# Recognition of Listeria nucleoside diphosphate kinase by a minibinder

The target is nucleoside diphosphate kinase from Listeria.

Target sequence: MEKTFVMVKPDGVQRGLIGQLISRFEQKGLRIKAAKLMQISDSLAKTHYAEHDGKPFFPDLIHFITSGPVFAMVLEGDEAITTARQMMGKTNPLEALPGTIRFDFGLHTNRNIIHGSDSAASAEREIGLFFKKEELLDYEKATDSWL

Starting binder sequence: QMFNFGNMSEEERREYIRALLREMREGGLEDEMFDFVADMVIELLRQLGASGGDLAEELARILRDHQ

Predicted complex (target, then binder):
């Protein structure tokens, strides 16, 4: 089944949103393969955001993502990449859908909260950056046959 | 603090906002990064206060056009 990387950013952690966000993904039927609270190092942040190196905001982006702990996860399920990103929603009020994470917990400003991989290639890369292979757990849930 | 813009002069803040707005208009940023940069601009504008009105109007226009 498809895996994706999801991360509650420092602002989402500071707002106490980890538990609510985990609950939403589980209720959607996505399996948690790995999860940890962690501090991103400068080196890891620069690698994660390497495509933005040289842009005027890059130093502030690195400062932001290293400003406090993040909650990193690997989620698995059918179309997990698209599903997780649809659940996150858009931050523009004209495009926001009620029931998405960014609509429900974000105001128009200060709504970064959460990251999700945008492609299978990005998911593979990001999972490998943030997790060791042994941190991904294989298990079955009692509700798997109901999905 | 999410953003640390410390020791910028008023003109340095204005110049930084202009650079960020340019990235939002022309940089091909995906939604997550677009939103991050927008939040930076909003905080910088809050720090400028009344002297940032022209830049605040530009941000509003960019946000409307982004969809």
């Amino acid at each position: 089944m498809e895996k994706t990387f999801v991360m509650v950013k420092p602002d989402g952690v500071q707002r106490g949103l980890i538990g609510q966000l985990i609950s939403r993904f589980e209720q959607k039927g996505l399996r948690i393969k790995a999860a940890k609270l962690m501090q991103i190092s400068d080196s890891l942040a620069k690698t994660h955001y390497a495509e933005h190196d040289g842009k005027p905001f890059f130093p502030d982006l690195i400062h932001f993502i290293t400003s406090g702990p993040v909650f990193a996860m690997v989620l698995e399920g059918d179309e997990a990449i698209t599903t997780a990103r649809q659940m996150m929603g858009k931050t523009n009020p004209l495009e926001a859908l009620p029931g998405t994470i960014r609509f429900d917990f974000g105001l128009h400003t200060n709504r970064n909260i959460i990251h999700g991989s945008d492609s299978a290639a990005s998911a593979e890369r990001e999972i490998g950056l943030f997790f060791k292979k042994e941190e991904l757990l294989d298990y079955e849930k009692a509700t798997d046959s109901w999905l | 603090q999410m953003f640390n813009f410390g020791n910028m002069s008023e003109e340095e803040r204005r110049e930084y906002i202009r650079a960020l707005l340019r990235e939002m208009r022309e940089g091909g940023l995906e939604d997550e990064m677009f939103d991050f940069v927008a939040d930076m601009v909003i905080e910088l504008l809050r720090q400028l206060g009344a002297s940032g009105g022209d830049l605040a109007e530009e941000l509003a226009r960019i946000l409307r056009d982004h969809q």

All structures and binding outcomes described here are computed predictions, not measurements.

## Variant 1

Modelling D31->E/E32->R/V37->L/L63->E gives greatly impaired binding relative to the starting design, which remains the baseline. No reliable pose emerges. In the baseline, binder E32 forms a salt bridge with target K9 and a hydrogen bond with target H115. Reversing its charge is a plausible cause, although the mutation at V37 also alters a contact with target F57.

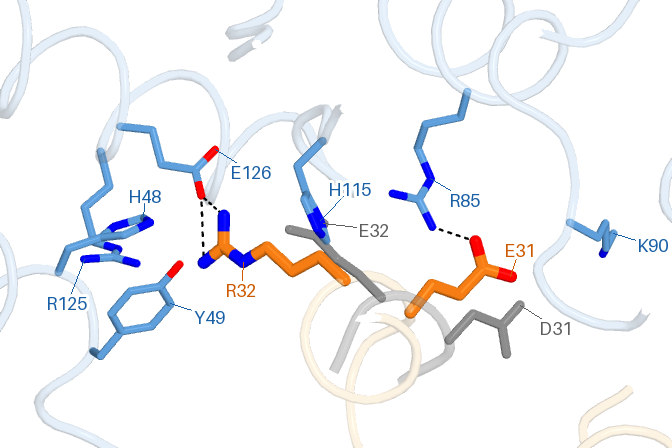
E32->R and D31->E with target Y49, R85 and H115; old side chains are gray, new ones orange and target residues blue. Only one of the repeated predictions is pictured each time, with dashes for its possible hydrogen bonds; some don't hold up in repeat predictions, and the text doesn't count them.

## Variant 2

With A19->G/E32->L/Q67->T, predicted binding goes down sharply. The binder shifts, and its L32 lies against target M7, H115 and F130, unable to form the glutamate's salt bridge. Binder G19 loses contact with target P56, and T67 leaves target E95. The new nonpolar contacts apparently fail to cover these losses.

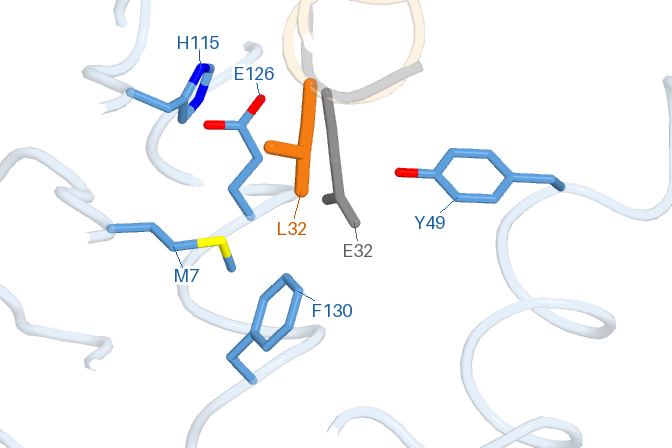
E32->L with target M7, H115 and F130, the old binder superimposed on the new pose.

## Variant 3

In this binder, L20->E/E23->M/E30->K greatly reduces predicted binding. Binder E20 gains a hydrogen bond to the backbone of target F57, but replaces a hydrophobic side chain with a negative charge near target D60. Binder M33 also loses contact with target Y49 and F57. These costs may outweigh a new salt bridge from K30 to target D118.

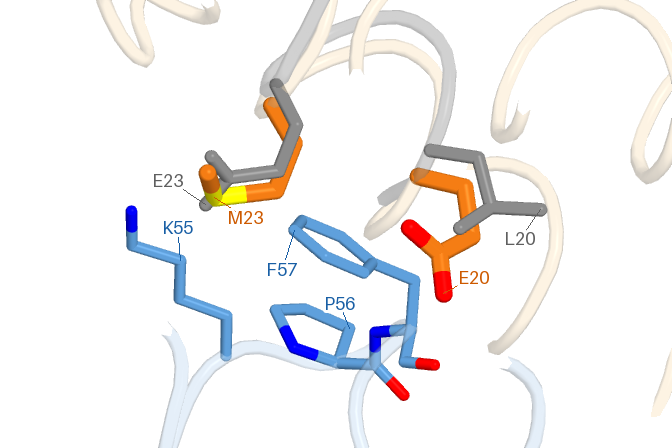
E23->M and L20->E with target K55, P56 and F57.

## Variant 4

Upon Y16->M/L20->Y/E30->Y, the complex is predicted to form far less readily. Binder Y16 rests on target P56 and D60 and hydrogen-bonds to both, whereas methionine only grazes D60. The binder's new Y20 supplies its own hydrogen bond to that aspartate, seemingly without making up the difference.

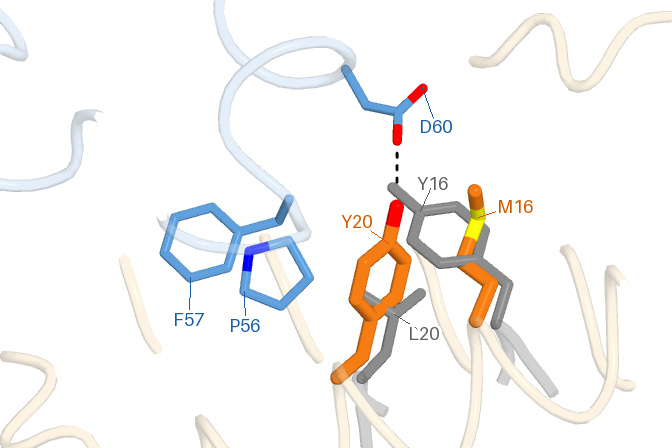
L20->Y and Y16->M with target P56, F57 and D60.

## Variant 5

If the binder acquires Y16->Q/E30->Q/D35->S/Q67->N, the complex is expected to be less stable. Binder Q16 lacks the tyrosine's hydrogen bonds, the short S35 loses the bond to target T91, and N67 no longer reaches target E95. The decline may reflect several contacts thinning at once.

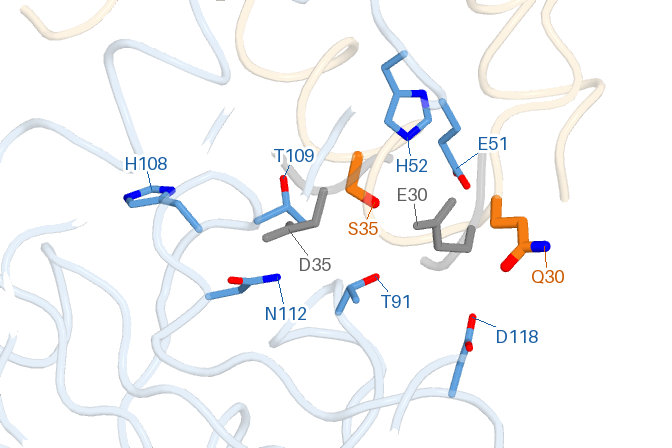
D35->S and E30->Q with target T91, T109 and D118.

## Variant 6

For Y16->I/L20->V/F36->V, the calculation returns severely impaired binding. The binder cannot be placed with confidence. In the baseline, these three residues together cover target P56, F57, D60, L61 and F64, a largely hydrophobic surface that smaller, beta-branched side chains probably cannot span.

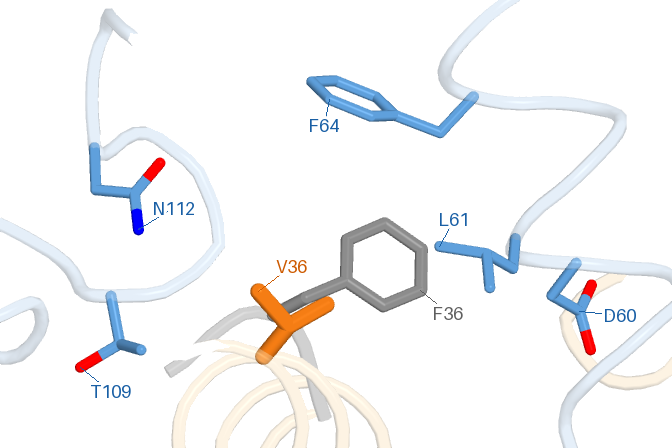
F36->V with target D60, L61 and F64.

## Variant 7

With E30->K/D31->E/E32->K/F36->N, computed binding falls steeply. No dependable pose is found, so only the old contacts offer clues. Binder K32 would face the like charge of target K9, and N36 would present a small polar amide to the hydrophobic target residues L61 and F64.

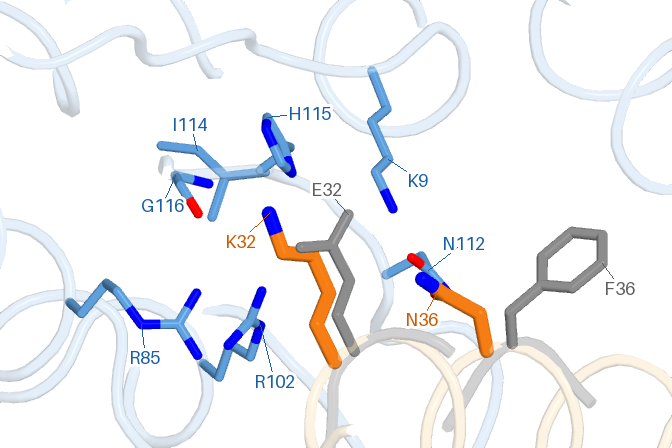
E32->K and F36->N with target K9, R102 and H115, the variant superimposed on the baseline pose.

## Variant 8

The combination L20->Y/D35->F/F36->G strongly reduces modelled binding. Binder F35 lies against target T91 and T109 but gives up the hydrogen bond to T91. Glycine at position 36 removes the ring that covers target L61 and F64, and Y20 only brushes target F57 in the shifted pose. Lost hydrophobic packing is a likely explanation.

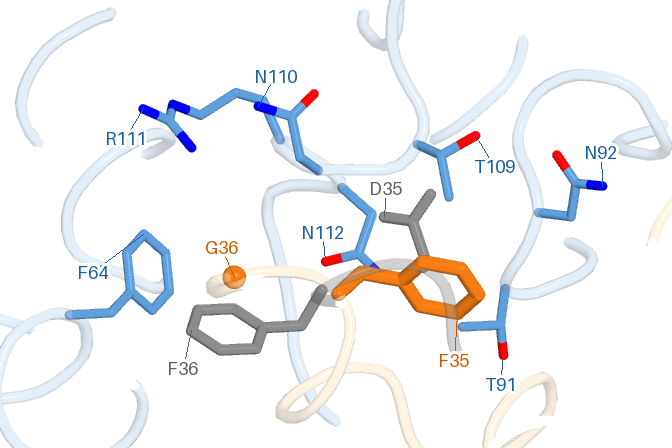
D35->F and F36->G with target F64, T91 and T109.

## Variant 9

After M2->R/D35->N/F36->M/I42->T, the modelled complex forms much less readily. Binder N35 keeps the hydrogen bond to target T91, and M36 still meets target L61 and F64. Binder position 2 moves from target F64 to D60, and T42 loses target T109. These modest contact changes do not fully explain so large a drop.

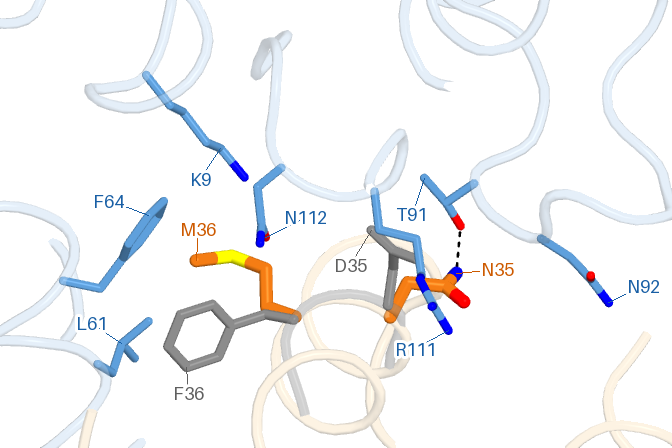
F36->M and D35->N with target L61, F64 and T91.

## Variant 10

Given N4->V/F5->L/Y16->N/F36->M, the complex is predicted to be far less stable. Binder positions 4, 5 and 16 all disengage, giving up contacts with target H63, D60 and P56. Binder M36 again reaches target L61 and F64, though a flexible thioether may fit them less well than a flat ring.

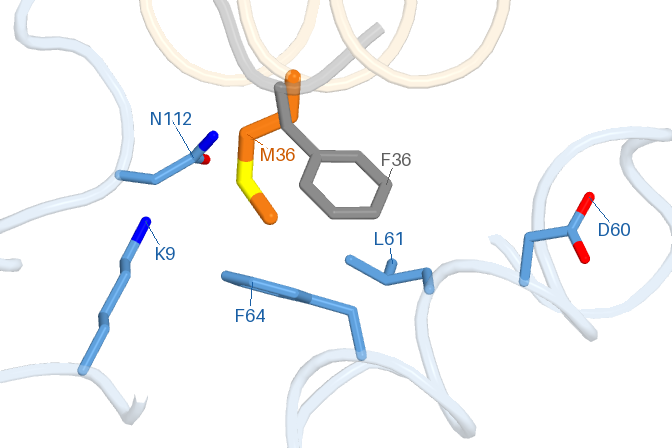
F36->M with target D60, L61 and F64.

## Variant 11

Modelling E23->R/E30->I/I42->V yields heavily impaired binding. In the baseline, binder E23 lies along target P56 and F57, and I42 touches target T109. Removing two acidic residues also makes the binder more positive, but without a trustworthy pose the cause stays unresolved.

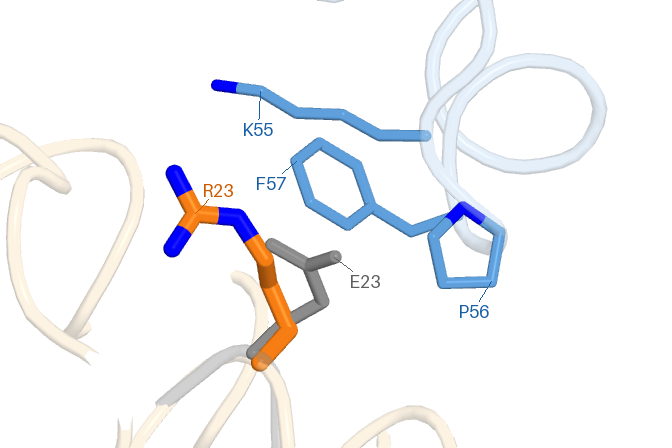
E23->R with target K55, P56 and F57, the variant superimposed on the baseline pose.

## Variant 12

With E32->L/M33->S/Q67->L, predicted binding drops a long way. Binder M33 nestles among target Y49, H52, F57 and L61, whereas serine reaches only H52, to which it hydrogen-bonds. Binder L32 forfeits the salt bridge to target K9. The pose shifts, and new salt bridges to target R85 and R102 apparently cannot compensate.

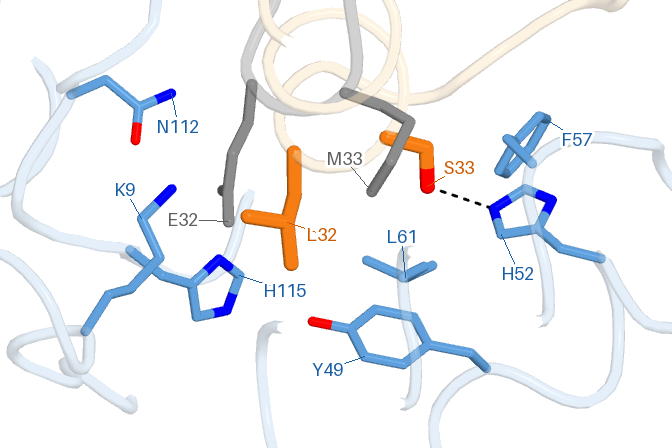
E32->L and M33->S with target K9, Y49, H52 and H115.

## Variant 13

In this binder, F5->L/F36->L/V37->I greatly reduces computed binding. Binder I37 still contacts target F57, but L5 disengages from target D60, and L36 retains target F64 while losing L61. All three mutations preserve hydrophobic character, which suggests that size and shape matter too.

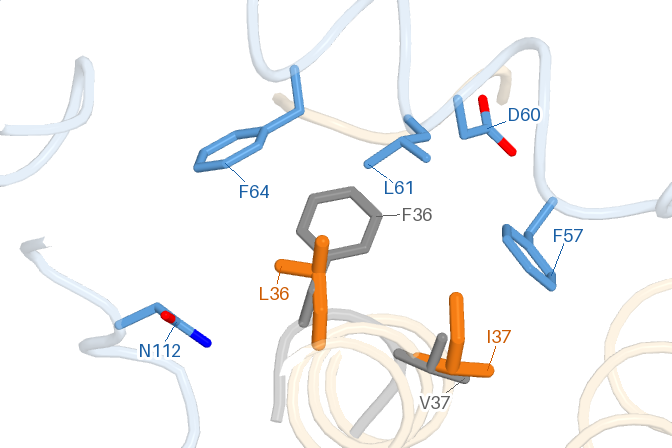
F36->L and V37->I with target F57, L61 and F64.

## Variant 14

Upon N4->A/E30->N/F36->V/I42->V, the complex is expected to form far less readily. Binder V36 loses target F64 and only skims L61, while A4 and V42 let go of target H63 and T109. The pose shifts and binder Y16 leaves target P56, consistent with the larger side chains helping to hold the binder in register.

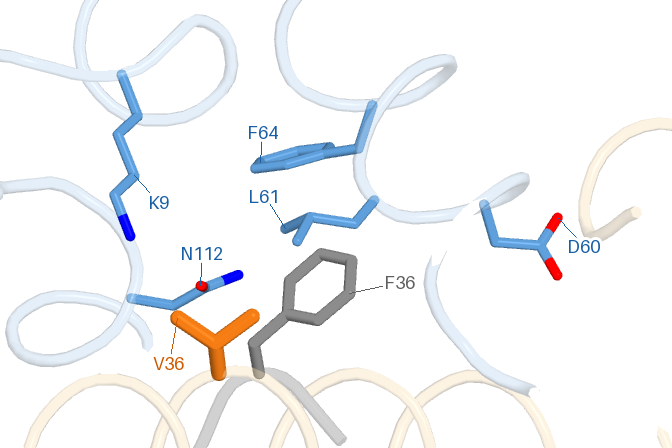
F36->V with target K9, L61, F64 and N112.

## Variant 15

If the binder acquires Q1->S/L21->Q/D39->G, the complex is predicted to be more stable, and this variant becomes the baseline. Binder G39 gives up the aspartate's contact with target T109, and position 21 stays outside the interface.

The pose shifts and the binder's N-terminus engages differently: S1 meets target P59, F3 meets target H63, and M2 trades target F64 for packing and a backbone hydrogen bond with target D60. Removing the side chain at position 39 may permit this settling, but no single mutation can be credited.

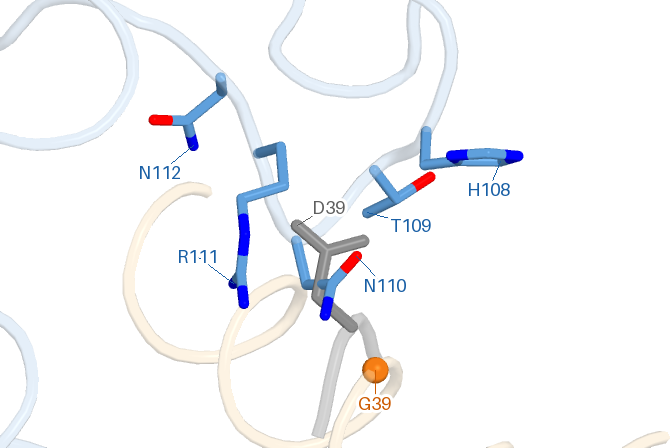
D39->G with target T109, N110 and N112.

## Variant 16

For F3->A/Y16->K/E23->D, the calculation gives greatly impaired binding against the new baseline. Binder A3 and K16 make no lasting contacts, and M2 loses its hold on target D60. Binder E23 lies along target K55, P56 and F57, while aspartate, one methylene shorter, hardly reaches them. The grip on this whole stretch appears to loosen.

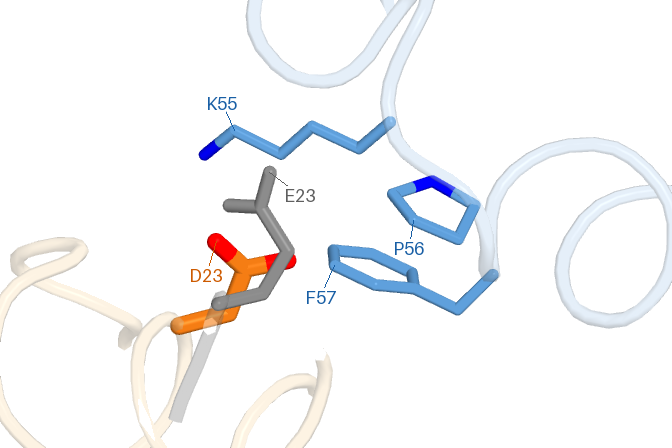
E23->D with target K55, P56 and F57.

## Variant 17

With D31->L/M33->H/V37->M, predicted binding goes down steeply. No credible pose results. A rigid, polar histidine may fit poorly in the pocket lined by target Y49, H52, F57 and L61, and a longer side chain at binder position 37 could crowd target F57.

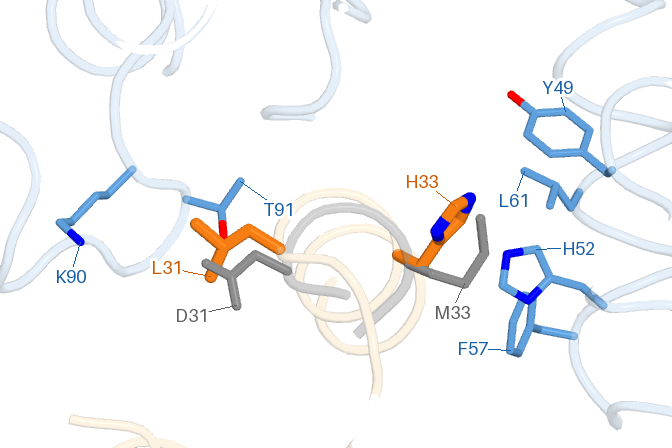
M33->H and D31->L with target Y49, H52, F57 and T91.

## Variant 18

In this binder, F3->A/Y16->F/M33->I/D35->Y boosts predicted binding, and all four mutations are kept. Binder I33 preserves the methionine's pocket contacts. Binder Y35 loses the hydrogen bond to target T91 but spreads across target T91, N92 and T109, a broader contact that may contribute to the gain.

Binder F16 stays on target P56 without the tyrosine's hydrogen bonds, suggesting that the ring matters more than the hydroxyl. F3->A sheds contact with target H63 and also occurs in variant 16, so it appears tolerable here but is not shown to help.

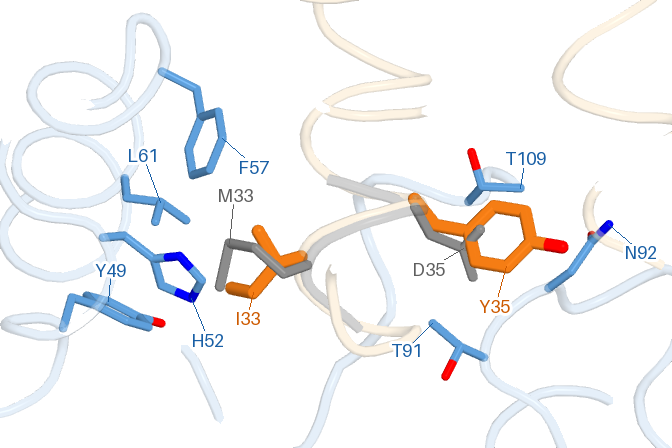
M33->I and D35->Y with target Y49, H52, F57, L61, T91, N92 and T109.

## What the target asks of a binder

The best design is variant 18, which combines Q1->S/L21->Q/D39->G with F3->A/Y16->F/M33->I/D35->Y. Its interface is confidently modelled, and its predicted binding is far better than that of the starting design.

Final sequence: SMANFGNMSEEERREFIRALQREMREGGLEDEIFYFVAGMVIELLRQLGASGGDLAEELARILRDHQ

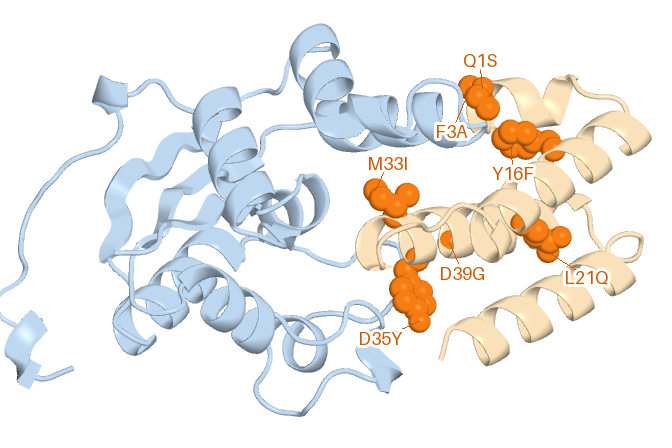
The whole final complex, with the target pale blue, the binder pale orange and side chains that differ from the start as orange spheres.

Every variant carries several mutations, so preferences at single positions are inferences. The predictions favor a closely fitted hydrophobic center on the binder's third helix: phenylalanine at 36 against target L61 and F64, isoleucine or methionine at 33 among target Y49, H52, F57 and L61, and binder V37 and M40 on target F57. The second helix covers target P56 and F57, doing best with an aromatic ring at 16, alanine at 19, leucine at 20 and glutamate at 23.

Beside this patch, the predictions favor binder E32, which hydrogen-bonds to target H115 and pairs with a basic target residue, K9 at the start and R102 in the final design. The margins are more adaptable, accepting tyrosine at binder position 35, glycine at 39 and an N-terminus resettled on target D60.

The predictions disfavor variants that replace binder F36, even with another hydrophobic residue, or that neutralize or reverse E32, remove the ring at 16, put a polar side chain at 33, or bring an acid at 20 near target D60. New hydrogen bonds and salt bridges do not rescue predicted binding when the central packing is lost.